# A nanobody against a PAS domain-containing protein from Nisaea

The target was a PAS domain-containing protein from Nisaea, or possibly one domain of it.

Target sequence: MILGHYRADHKYQRVHRHACNRAEGLLAYWHASSKDGSIPDRNAFNPHALQKWLGFISVYKYVEKLDDFVNALEGTLITQITGQDWTGKLASDVDRRFGSTFLDDLHDIRVSRAPLMDHVKIYQKDYKSATRLLLPIANKGSQEVDQVFLGLFPDWS

Starting nanobody, numbered sequentially: QVQLQESGGGLVQAGGSLRLSCKASGIIFKLYRTTWYRQAPGKERELVALIYRRGSTYTVDSVKGRFTISRDNVQNTVYLEMNNLKPEDTAVYYCNARLSRNGPDYWGQGTQVTVSS

Folding the sequences together gives this model.
């Protein structure tokens, strides 16, 4: 069953499958790190554990005062894919640039406390696409979501 | 069955004010990110202002301090209050509602705003 995040285009599905395999590996790691239904924290999501996905991951930290998320860590491959380094910028800055819904998407993850995997078109990059993964991460010692990890895995077409 | 209907446009002298309305049927604006766009003849459509589902707003620099976006959840209506209008604000103004990155994306038919010098 496709949960509405994928299209039934034969050529599209073949290219998308490669990106999905990497994204599914990271999603499986999130689930494996989720003991007794808890949300993983930074102990489980450290650079050593995420070696296979480094460069494809950015970290957005919730800033309660602003009701927004700041990019605390941008994967170098995400910068190459998007054409801009978002380090230190807000999710709302992305929305202002592209007319996107990124801030609302991150809030959805914070509230739902559940991962999202979908397929997205990459703005300003020769009509390219990627598999996007949004993962809620809890503050250490807490079950409050204070971060959302973004995985962005390009289709190699 | 989703319809967005803009209203409140028209002809106004420079320095004047207009209030645009976007009324929805088939969706509840509170659940959507809503944006006003505008398109002048021969130009690309541009974002003017937006309001997030959680209520925060943004307006582009060219209209900051002059335009205000707001939402009335009882009337299921989004507004664009436009003050100190300038001839360069002349455009067709469009209301857009979007649920999420890959979610439904709805557009109104647009309302003309013409600002005479």
């Amino acid at each position: 069953m496709i949960l509405g995040h994928y299209r039934a285009d034969h050529k599209y599905q073949r290219v998308h499958r490669h990106a999905c395999n990497r994204a599914e590996g990271l999603l499986a790691y999130w689930h494996a790190s989720s003991k007794d239904g808890s949300i993983p924290d930074r102990n489980a999501f450290n650079p050593h554990a995420l070696q296979k996905w480094l460069g494809f991951i950015s970290v957005y930290k919730y800033v309660e005062k602003l009701d927004d998320f700041v990019n605390a860590l941008e994967g170098t491959l995400i910068t190459q894919i998007t054409g801009q380094d978002w380090t230190g910028k807000l999710a709302s800055d992305v929305d202002r640039r592209f007319g996107s819904t990124f801030l609302d998407d991150l809030h959805d993850i914070r509230v739902s406390r559940a991962p999202l995997m979908d397929h997205v078109k990459i703005y300003q990059k020769d009509y390219k696409s990627a598999t996007r993964l949004l993962l809620p991460i809890a503050n250490k010692g807490s079950q409050e979501v204070d971060q959302v990890f973004l995985g962005l895995f390009p289709d190699w077409s | 069955q989703v319809q967005l209907q803009e209203s409140g446009g028209g002809l106004v002298q420079a320095g004047g004010s207009l209030r645009l309305s976007c009324k929805a049927s088939g969706i509840i604006f509170k659940l959507y990110r809503t944006t006003w766009y505008r398109q002048a003849p021969g130009k690309e459509r541009e974002l003017v202002a937006l309001i997030y589902r959680r209520g925060s707003t943004y307006t582009v620099d060219s209209v900051k301090g002059r335009f205000t976006i707001s939402r009335d959840n009882v009337q299921n209506t989004v507004y664009l209050e436009m003050n100190n209008l300038k001839p360069e604000d002349t455009a067709v103004y469009y209301c857009n509602a979007r649920l999420s990155r890959n979610g439904p994306d709805y557009w109104g038919q647009g309302t003309q705003v013409t600002v005479s010098s």

All structures and outcomes described here are model predictions, untested by experiment.

## The binder's loops and the target's acidic helix

The first design changed Phe29 to Leu in CDR1 and Arg53 to Lys in CDR2. Predicted affinity rose, and it became the incumbent. Position 29 made no lasting target contact in either form. Lys53 still lay against the target's Asp104 and paired with Asp108, but lacked arginine's salt bridge and hydrogen bond to Asp104. These contacts did not explain the gain, and neither replacement was tried alone.

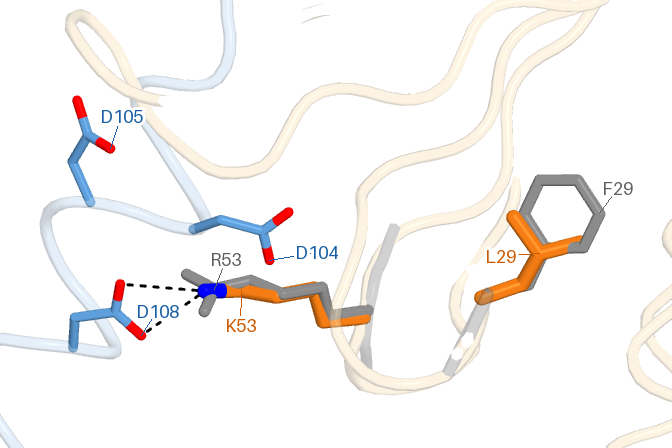
Arg53 to Lys and Phe29 to Leu, with target Asp104, Asp105 and Asp108; in the close-ups, old side chains are gray, new ones orange and target residues blue. Dashes in these pictures mark polar contacts in a single prediction; some don't hold up in repeat predictions, and the text doesn't count them.

Replacing Ser100 with Asp in CDR3 made predicted binding far weaker. The serine had only grazed the target's Thr101 and Asp105, and the variant could not be placed reliably. Repulsion from Asp105 may have contributed, though no dependable contacts were available to show it.

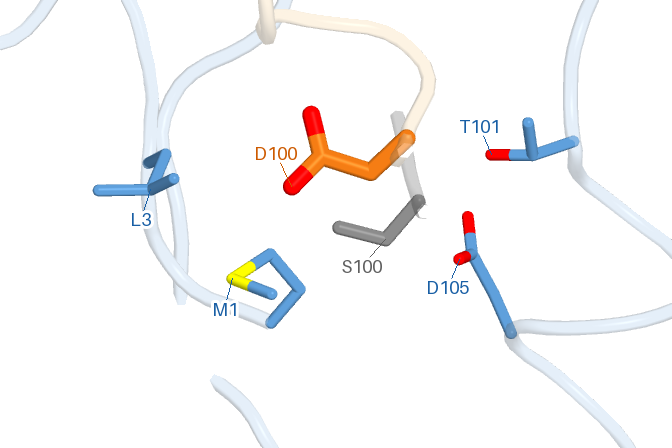
Ser100 to Asp, with target Met1, Leu3, Thr101 and Asp105.

With Tyr58 changed to Trp in CDR2, the nanobody was predicted to bind more tightly. Both rings rested against the target's Arg96, but the broader indole plausibly offered more surface to that long, cationic side chain. The binder's Lys53 also gained a backbone hydrogen bond to target Asp104. Trp58 was carried forward.

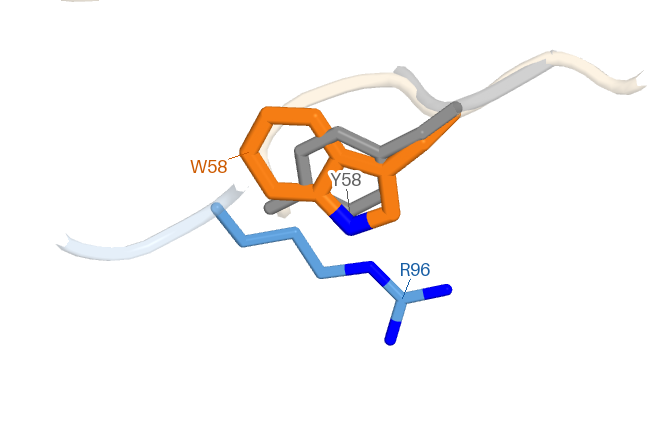
Tyr58 to Trp, with target Arg96.

Changing Arg101 to Glu in CDR3 left predicted affinity about level. The arginine had reached the target's Val120, Lys121, Tyr123 and the like-charged Arg132. In a shifted pose, glutamate kept hydrogen bonds to target Thr101 and Tyr123 but approached Asp105, exchanging one likely repulsion for another. The incumbent stayed.

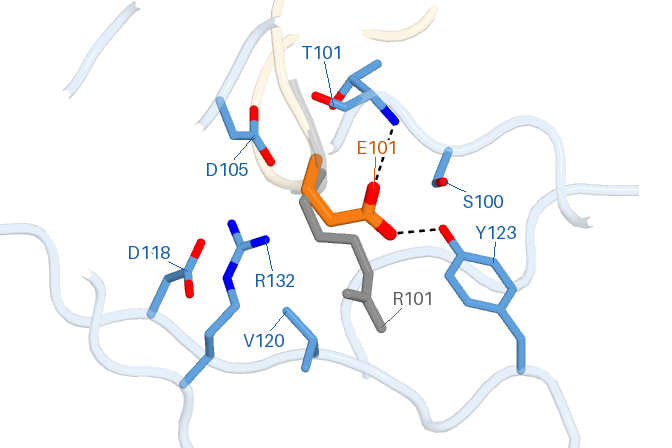
Arg101 to Glu, with target Thr101, Asp105, Val120, Tyr123 and Arg132.

## CDR1 and CDR2 along the target's Asp95 to His107 stretch

The next design combined Arg33 to His, Tyr52 to Ala and Arg54 to Gln. Predicted affinity fell sharply, and no trustworthy complex emerged. In the incumbent, Arg33 had hydrogen-bonded to the target's backbone at Gly99 and Ser100. Tyr52 had bonded to target Asp95 while covering Leu103 and Asp104, and Arg54 had formed a salt bridge with target Asp67. With all these side chains changed together, the loss could not be assigned to any one.

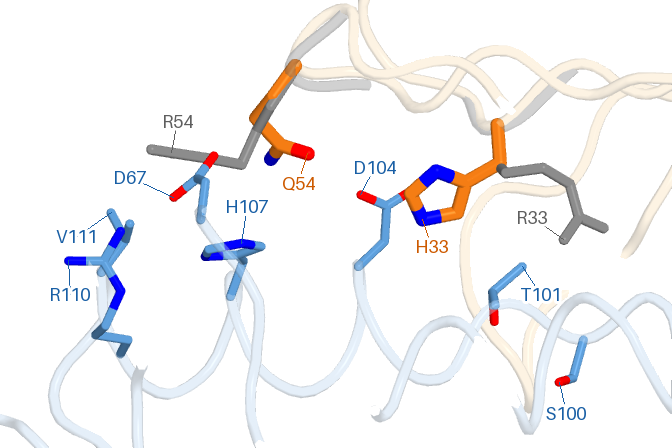
Arg33 to His and Arg54 to Gln, laid onto the earlier design's pose, with target Asp67, Ser100, Thr101 and His107.

A design pairing Lys53 to Arg with Ser100 to Gly was predicted to bind much more weakly. Arg53 recovered its salt bridge to the target's Asp104, and Gly100, like serine, merely brushed target Thr101 and Asp105. Elsewhere, the binder's Tyr52 lost contact with target Asp104, and its Asn102 lost a hydrogen bond to target Asp118. Glycine may have loosened CDR3, but its effect was not isolated.

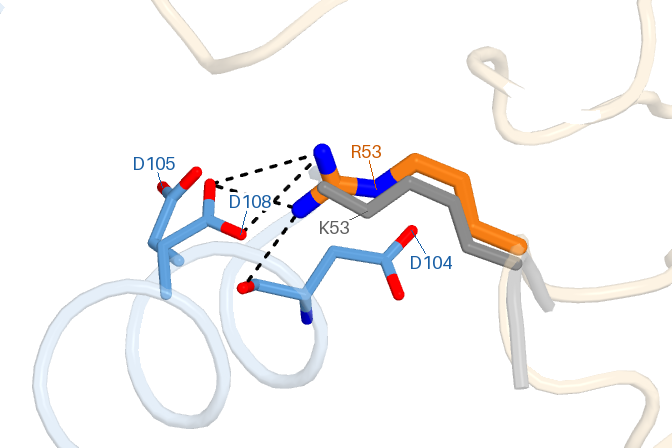
Lys53 to Arg, with target Asp104, Asp105 and Asp108.

For Arg33 to Asn together with Tyr52 to His, predicted binding was far weaker. Asn33 hydrogen-bonded to the target's Asp104 instead of the Gly99–Ser100 backbone. His52 abandoned target Asp95 and Leu103 for Ser100 and Thr101. The pose shifted, suggesting that the shorter pair could not hold the original arrangement and that the new contacts were poor compensation.

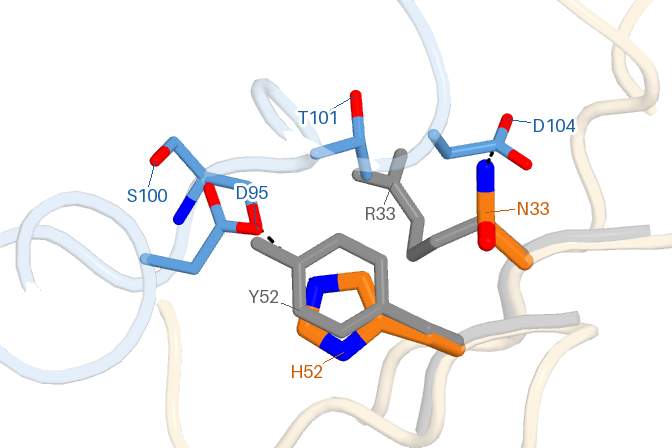
Tyr52 to His and Arg33 to Asn, with the old binder laid onto the new pose and target Asp95, Ser100, Thr101 and Asp104.

Arg33 to Ser, Leu50 to Phe and Arg54 to Lys came next, and predicted affinity fell steeply. Lys54 preserved the salt bridge to the target's Asp67, but Ser33 and Phe50 only skimmed the target, and the binder's Arg101 lost hold of target Tyr123 and Arg132. Leaving the target's Gly99–Thr101 segment poorly covered was one plausible cause.

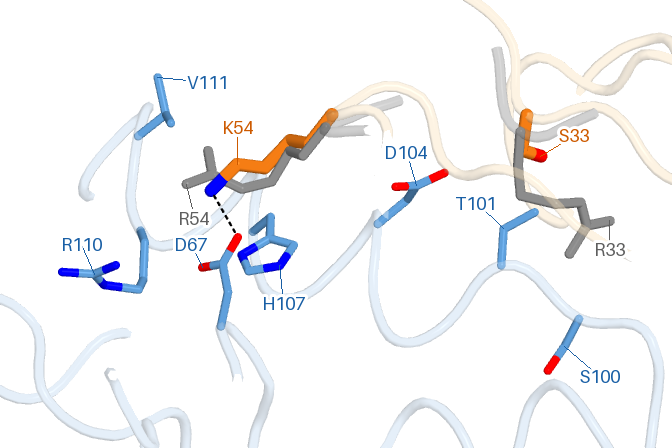
Arg54 to Lys and Arg33 to Ser, with target Asp67, Ser100, Thr101 and His107.

On its own, Leu50 to Phe in CDR2 made little difference to predicted binding. Leucine had scarcely reached the target's Asp95, whereas the ring settled against Asp95 and Arg96. The added contact brought no clear benefit, so Leu50 stayed. This also suggested that the preceding loss involved the replacements at binder positions 33 or 54.

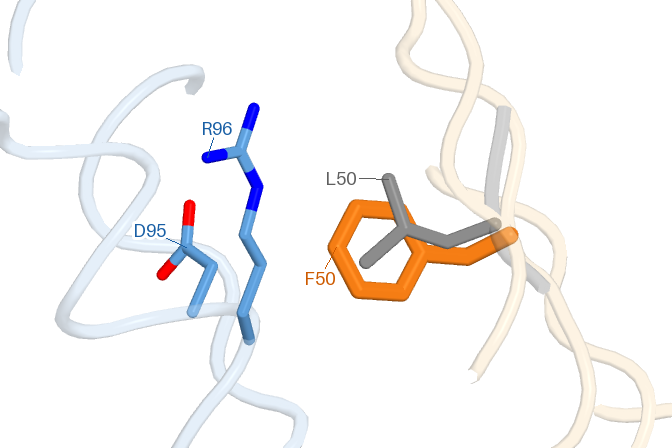
Leu50 to Phe, with target Asp95 and Arg96.

When Tyr52 alone was changed to Arg, predicted binding became much weaker, and the model found no convincing placement. Arginine might seem a natural partner for the target's Asp95 and Asp104. Tyrosine, however, had combined a hydrogen bond to Asp95 with a flat ring against Leu103, a fit that a flexible, charged chain probably could not reproduce.

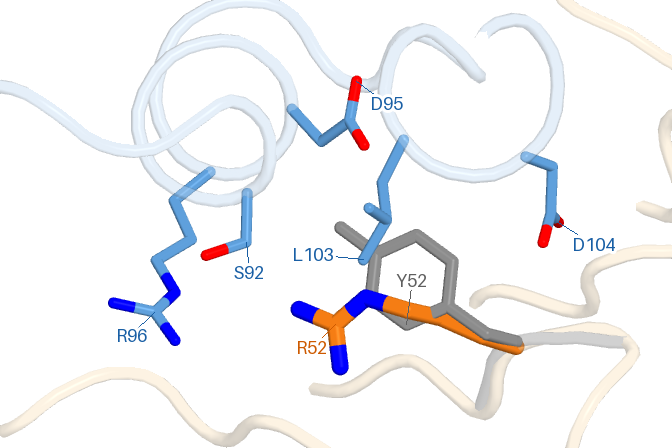
Tyr52 to Arg, laid onto the earlier design's pose, with target Asp95, Leu103 and Asp104.

Predicted affinity fell when Arg54 to Tyr was joined with Arg98 to Gln in CDR3. Tyr54 spread over the target's Asp104, His107, Asp108 and Val111 and hydrogen-bonded to Asp108, but the salt bridge to Asp67 was gone. Gln98 met target Thr101 as arginine had, while the binder's Arg101 lost contact with target Tyr123 and Arg132. Broader coverage apparently did not offset these losses.

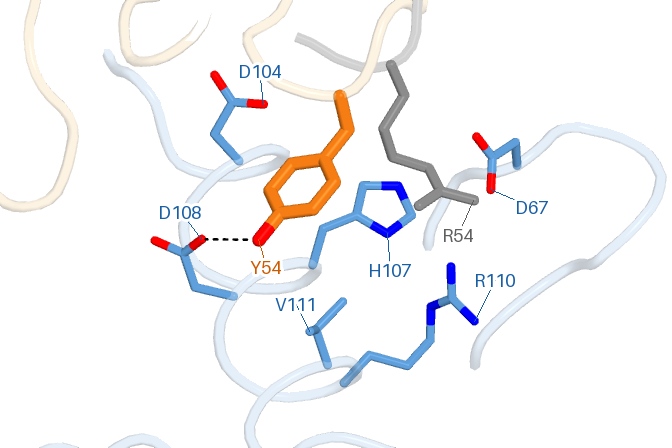
Arg54 to Tyr, with target Asp67, Asp104, His107, Asp108 and Val111.

## Around the target's Thr101 and Asp118

A design carrying Arg33 to Met, Arg101 to Gly and Asn102 to Ser was predicted to bind more tightly and became the incumbent. Met33 lay along the target's Gly99, Ser100 and Thr101 without arginine's hydrogen bonds, while the binder's Arg98 gained a bond to the Gly99 backbone. Gly101 used its own backbone to bond with target Thr101 and Asp105, and no longer brought a positive charge near Arg132. Ser102 kept the hydrogen bond to target Asp118 and nestled against it, though the bond to His119 was lost. Close fit and reduced repulsion may both have helped, but no single replacement could be credited.

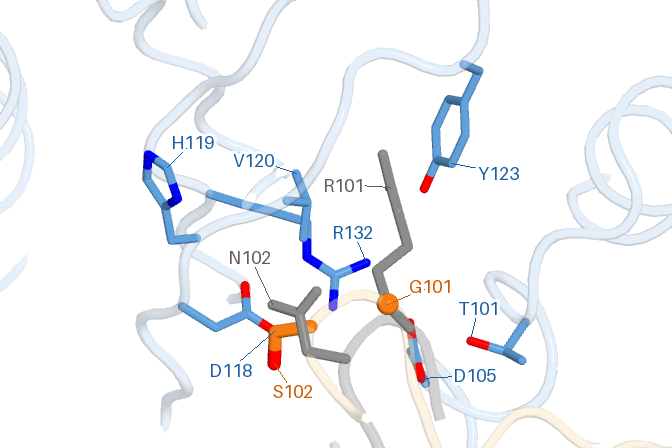
Arg101 to Gly and Asn102 to Ser, with target Thr101, Asp105, Asp118, His119 and Arg132.

Changing Ser102 to Pro gave weaker predicted binding. Proline still touched the target's Asp118 but had no donor for a hydrogen bond, and the neighbouring Gly101 lost its backbone bond to target Thr101. New bonds from the binder's Ser100 to target Asp105 and Asp108 apparently did not make up the difference.

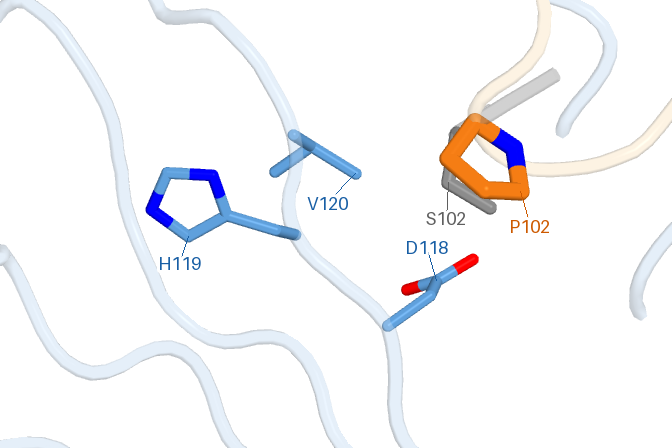
Ser102 to Pro, with target Asp118, His119 and Val120.

With Arg54 to Thr, Arg98 to Tyr and Ser102 to Lys, predicted affinity dropped greatly. The original side chains had made polar links to the target's Asp67, Gly99 and Asp118, respectively. The variant had no reliable binding geometry, so what each new residue did remained unclear.

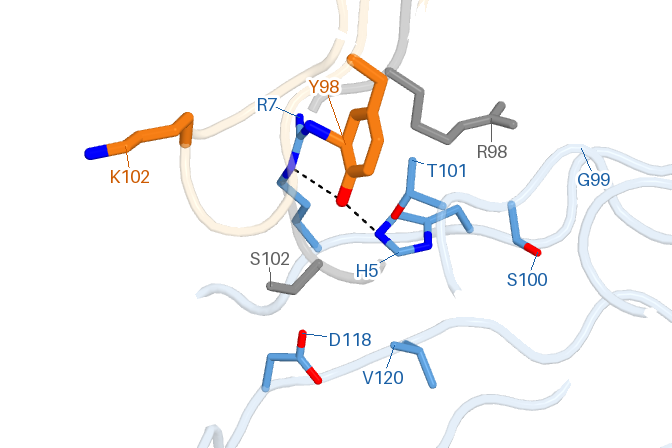
Arg98 to Tyr and Ser102 to Lys, with target Gly99, Thr101, Asp118 and Val120.

## The target's Arg96 and Arg132

Leu50 to Trp combined with Trp58 to Pro left predicted binding essentially unchanged. Pro58 hardly reached the target's Arg96, but Trp50 now lay against it, and the binder's Thr59 added a backbone hydrogen bond to it. An indole supplied from another position may have done the same job. The incumbent was retained.

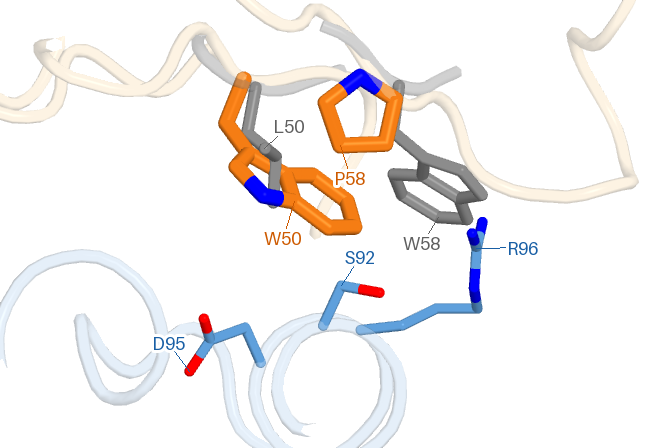
Leu50 to Trp and Trp58 to Pro, with target Ser92, Asp95 and Arg96.

Predicted affinity was about the same after Gly101 was changed to Asp. The aspartate formed a salt bridge with the target's Arg132 and further hydrogen bonds with Thr101. It also lost glycine's backbone bond to target Asp105 and placed a like charge beside that residue. Attraction and repulsion plausibly cancelled, and Gly101 stayed.

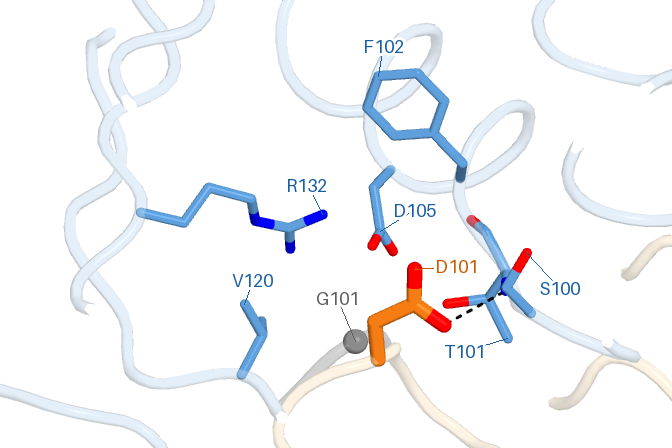
Gly101 to Asp, with target Thr101, Asp105 and Arg132.

## The target's Asp95 and Asp67

Tyr52 to Arg was tried again, now alongside Met33, Gly101 and Ser102, and the design was predicted to bind far more weakly. Arg52 formed a salt bridge with the target's Asp95 and touched Leu103 and Asp104, while the binder's Ser102 lost its bond to target Asp118. Even with the charges paired, arginine seemed a poor substitute for the rigid phenol ring.

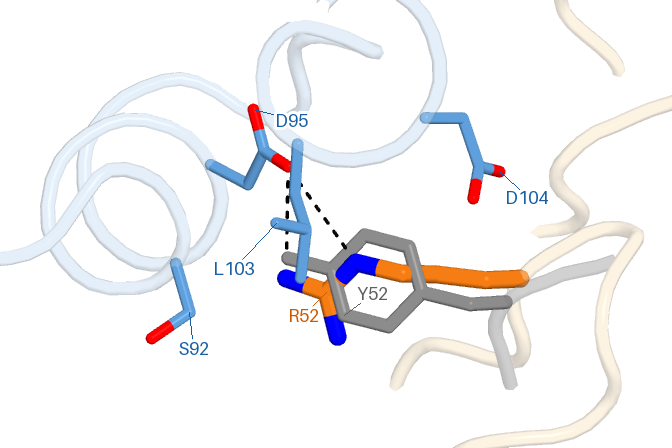
Tyr52 to Arg, with target Ser92, Asp95, Leu103 and Asp104.

Replacing Arg54 with Leu lowered predicted affinity. Arginine had paired with the target's Asp67 and lain against His107, whereas leucine made only glancing contact with Asp104. This single replacement supported the inference that the position benefited from both reach and positive charge.

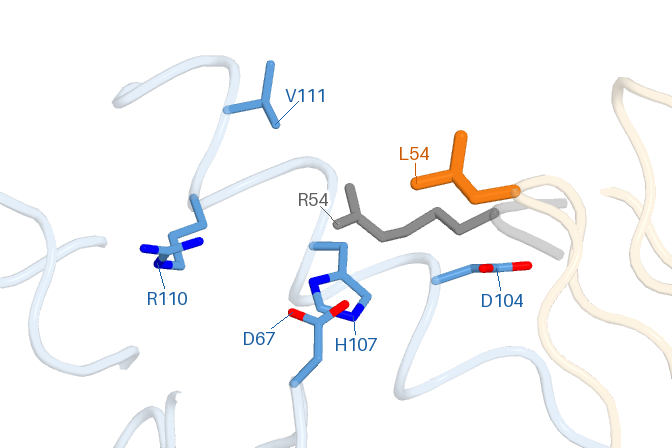
Arg54 to Leu, with target Asp67, Asp104 and His107.

## What the target wants from a binder

The best design overall carried Leu29, Met33, Lys53, Trp58, Gly101 and Ser102. It was predicted to bind far more tightly than the starting nanobody, with a confidently modelled interface.

Final sequence: QVQLQESGGGLVQAGGSLRLSCKASGIILKLYMTTWYRQAPGKERELVALIYKRGSTWTVDSVKGRFTISRDNVQNTVYLEMNNLKPEDTAVYYCNARLSGSGPDYWGQGTQVTVSS

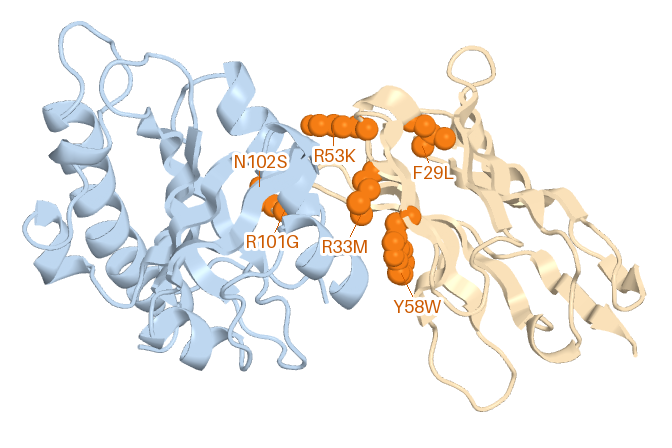
The whole final complex, with the target in pale blue, the binder in pale orange and side chains that differ from the start as orange spheres.

In CDR2, the predictions favor tyrosine at position 52, bonding to the target's Asp95 and covering Leu103. They favor long cationic side chains beside it, with Lys53 facing target Asp108 and Arg54 reaching Asp67. A large aromatic ring suits target Arg96, as Trp58 showed.

Along the target's Gly99–Thr101 segment, the favored arrangement has a long side chain at binder position 33, which need not be charged, together with Arg98. Further along CDR3, it has serine at 100 and a small hydrogen-bond donor at 102 for target Asp118. Binder position 101 is tolerant, probably because its backbone supplies the bond to target Thr101.

The predictions argue against arginine at binder position 52, uncharged residues at 54, aspartate at 100 and proline at 102. Shorter polar residues at 33 and glycine at 100 are also suspect, though they appeared only in combinations. An extra contact or salt bridge did not by itself ensure stronger predicted binding, especially when it cost an existing interaction or brought like charges together.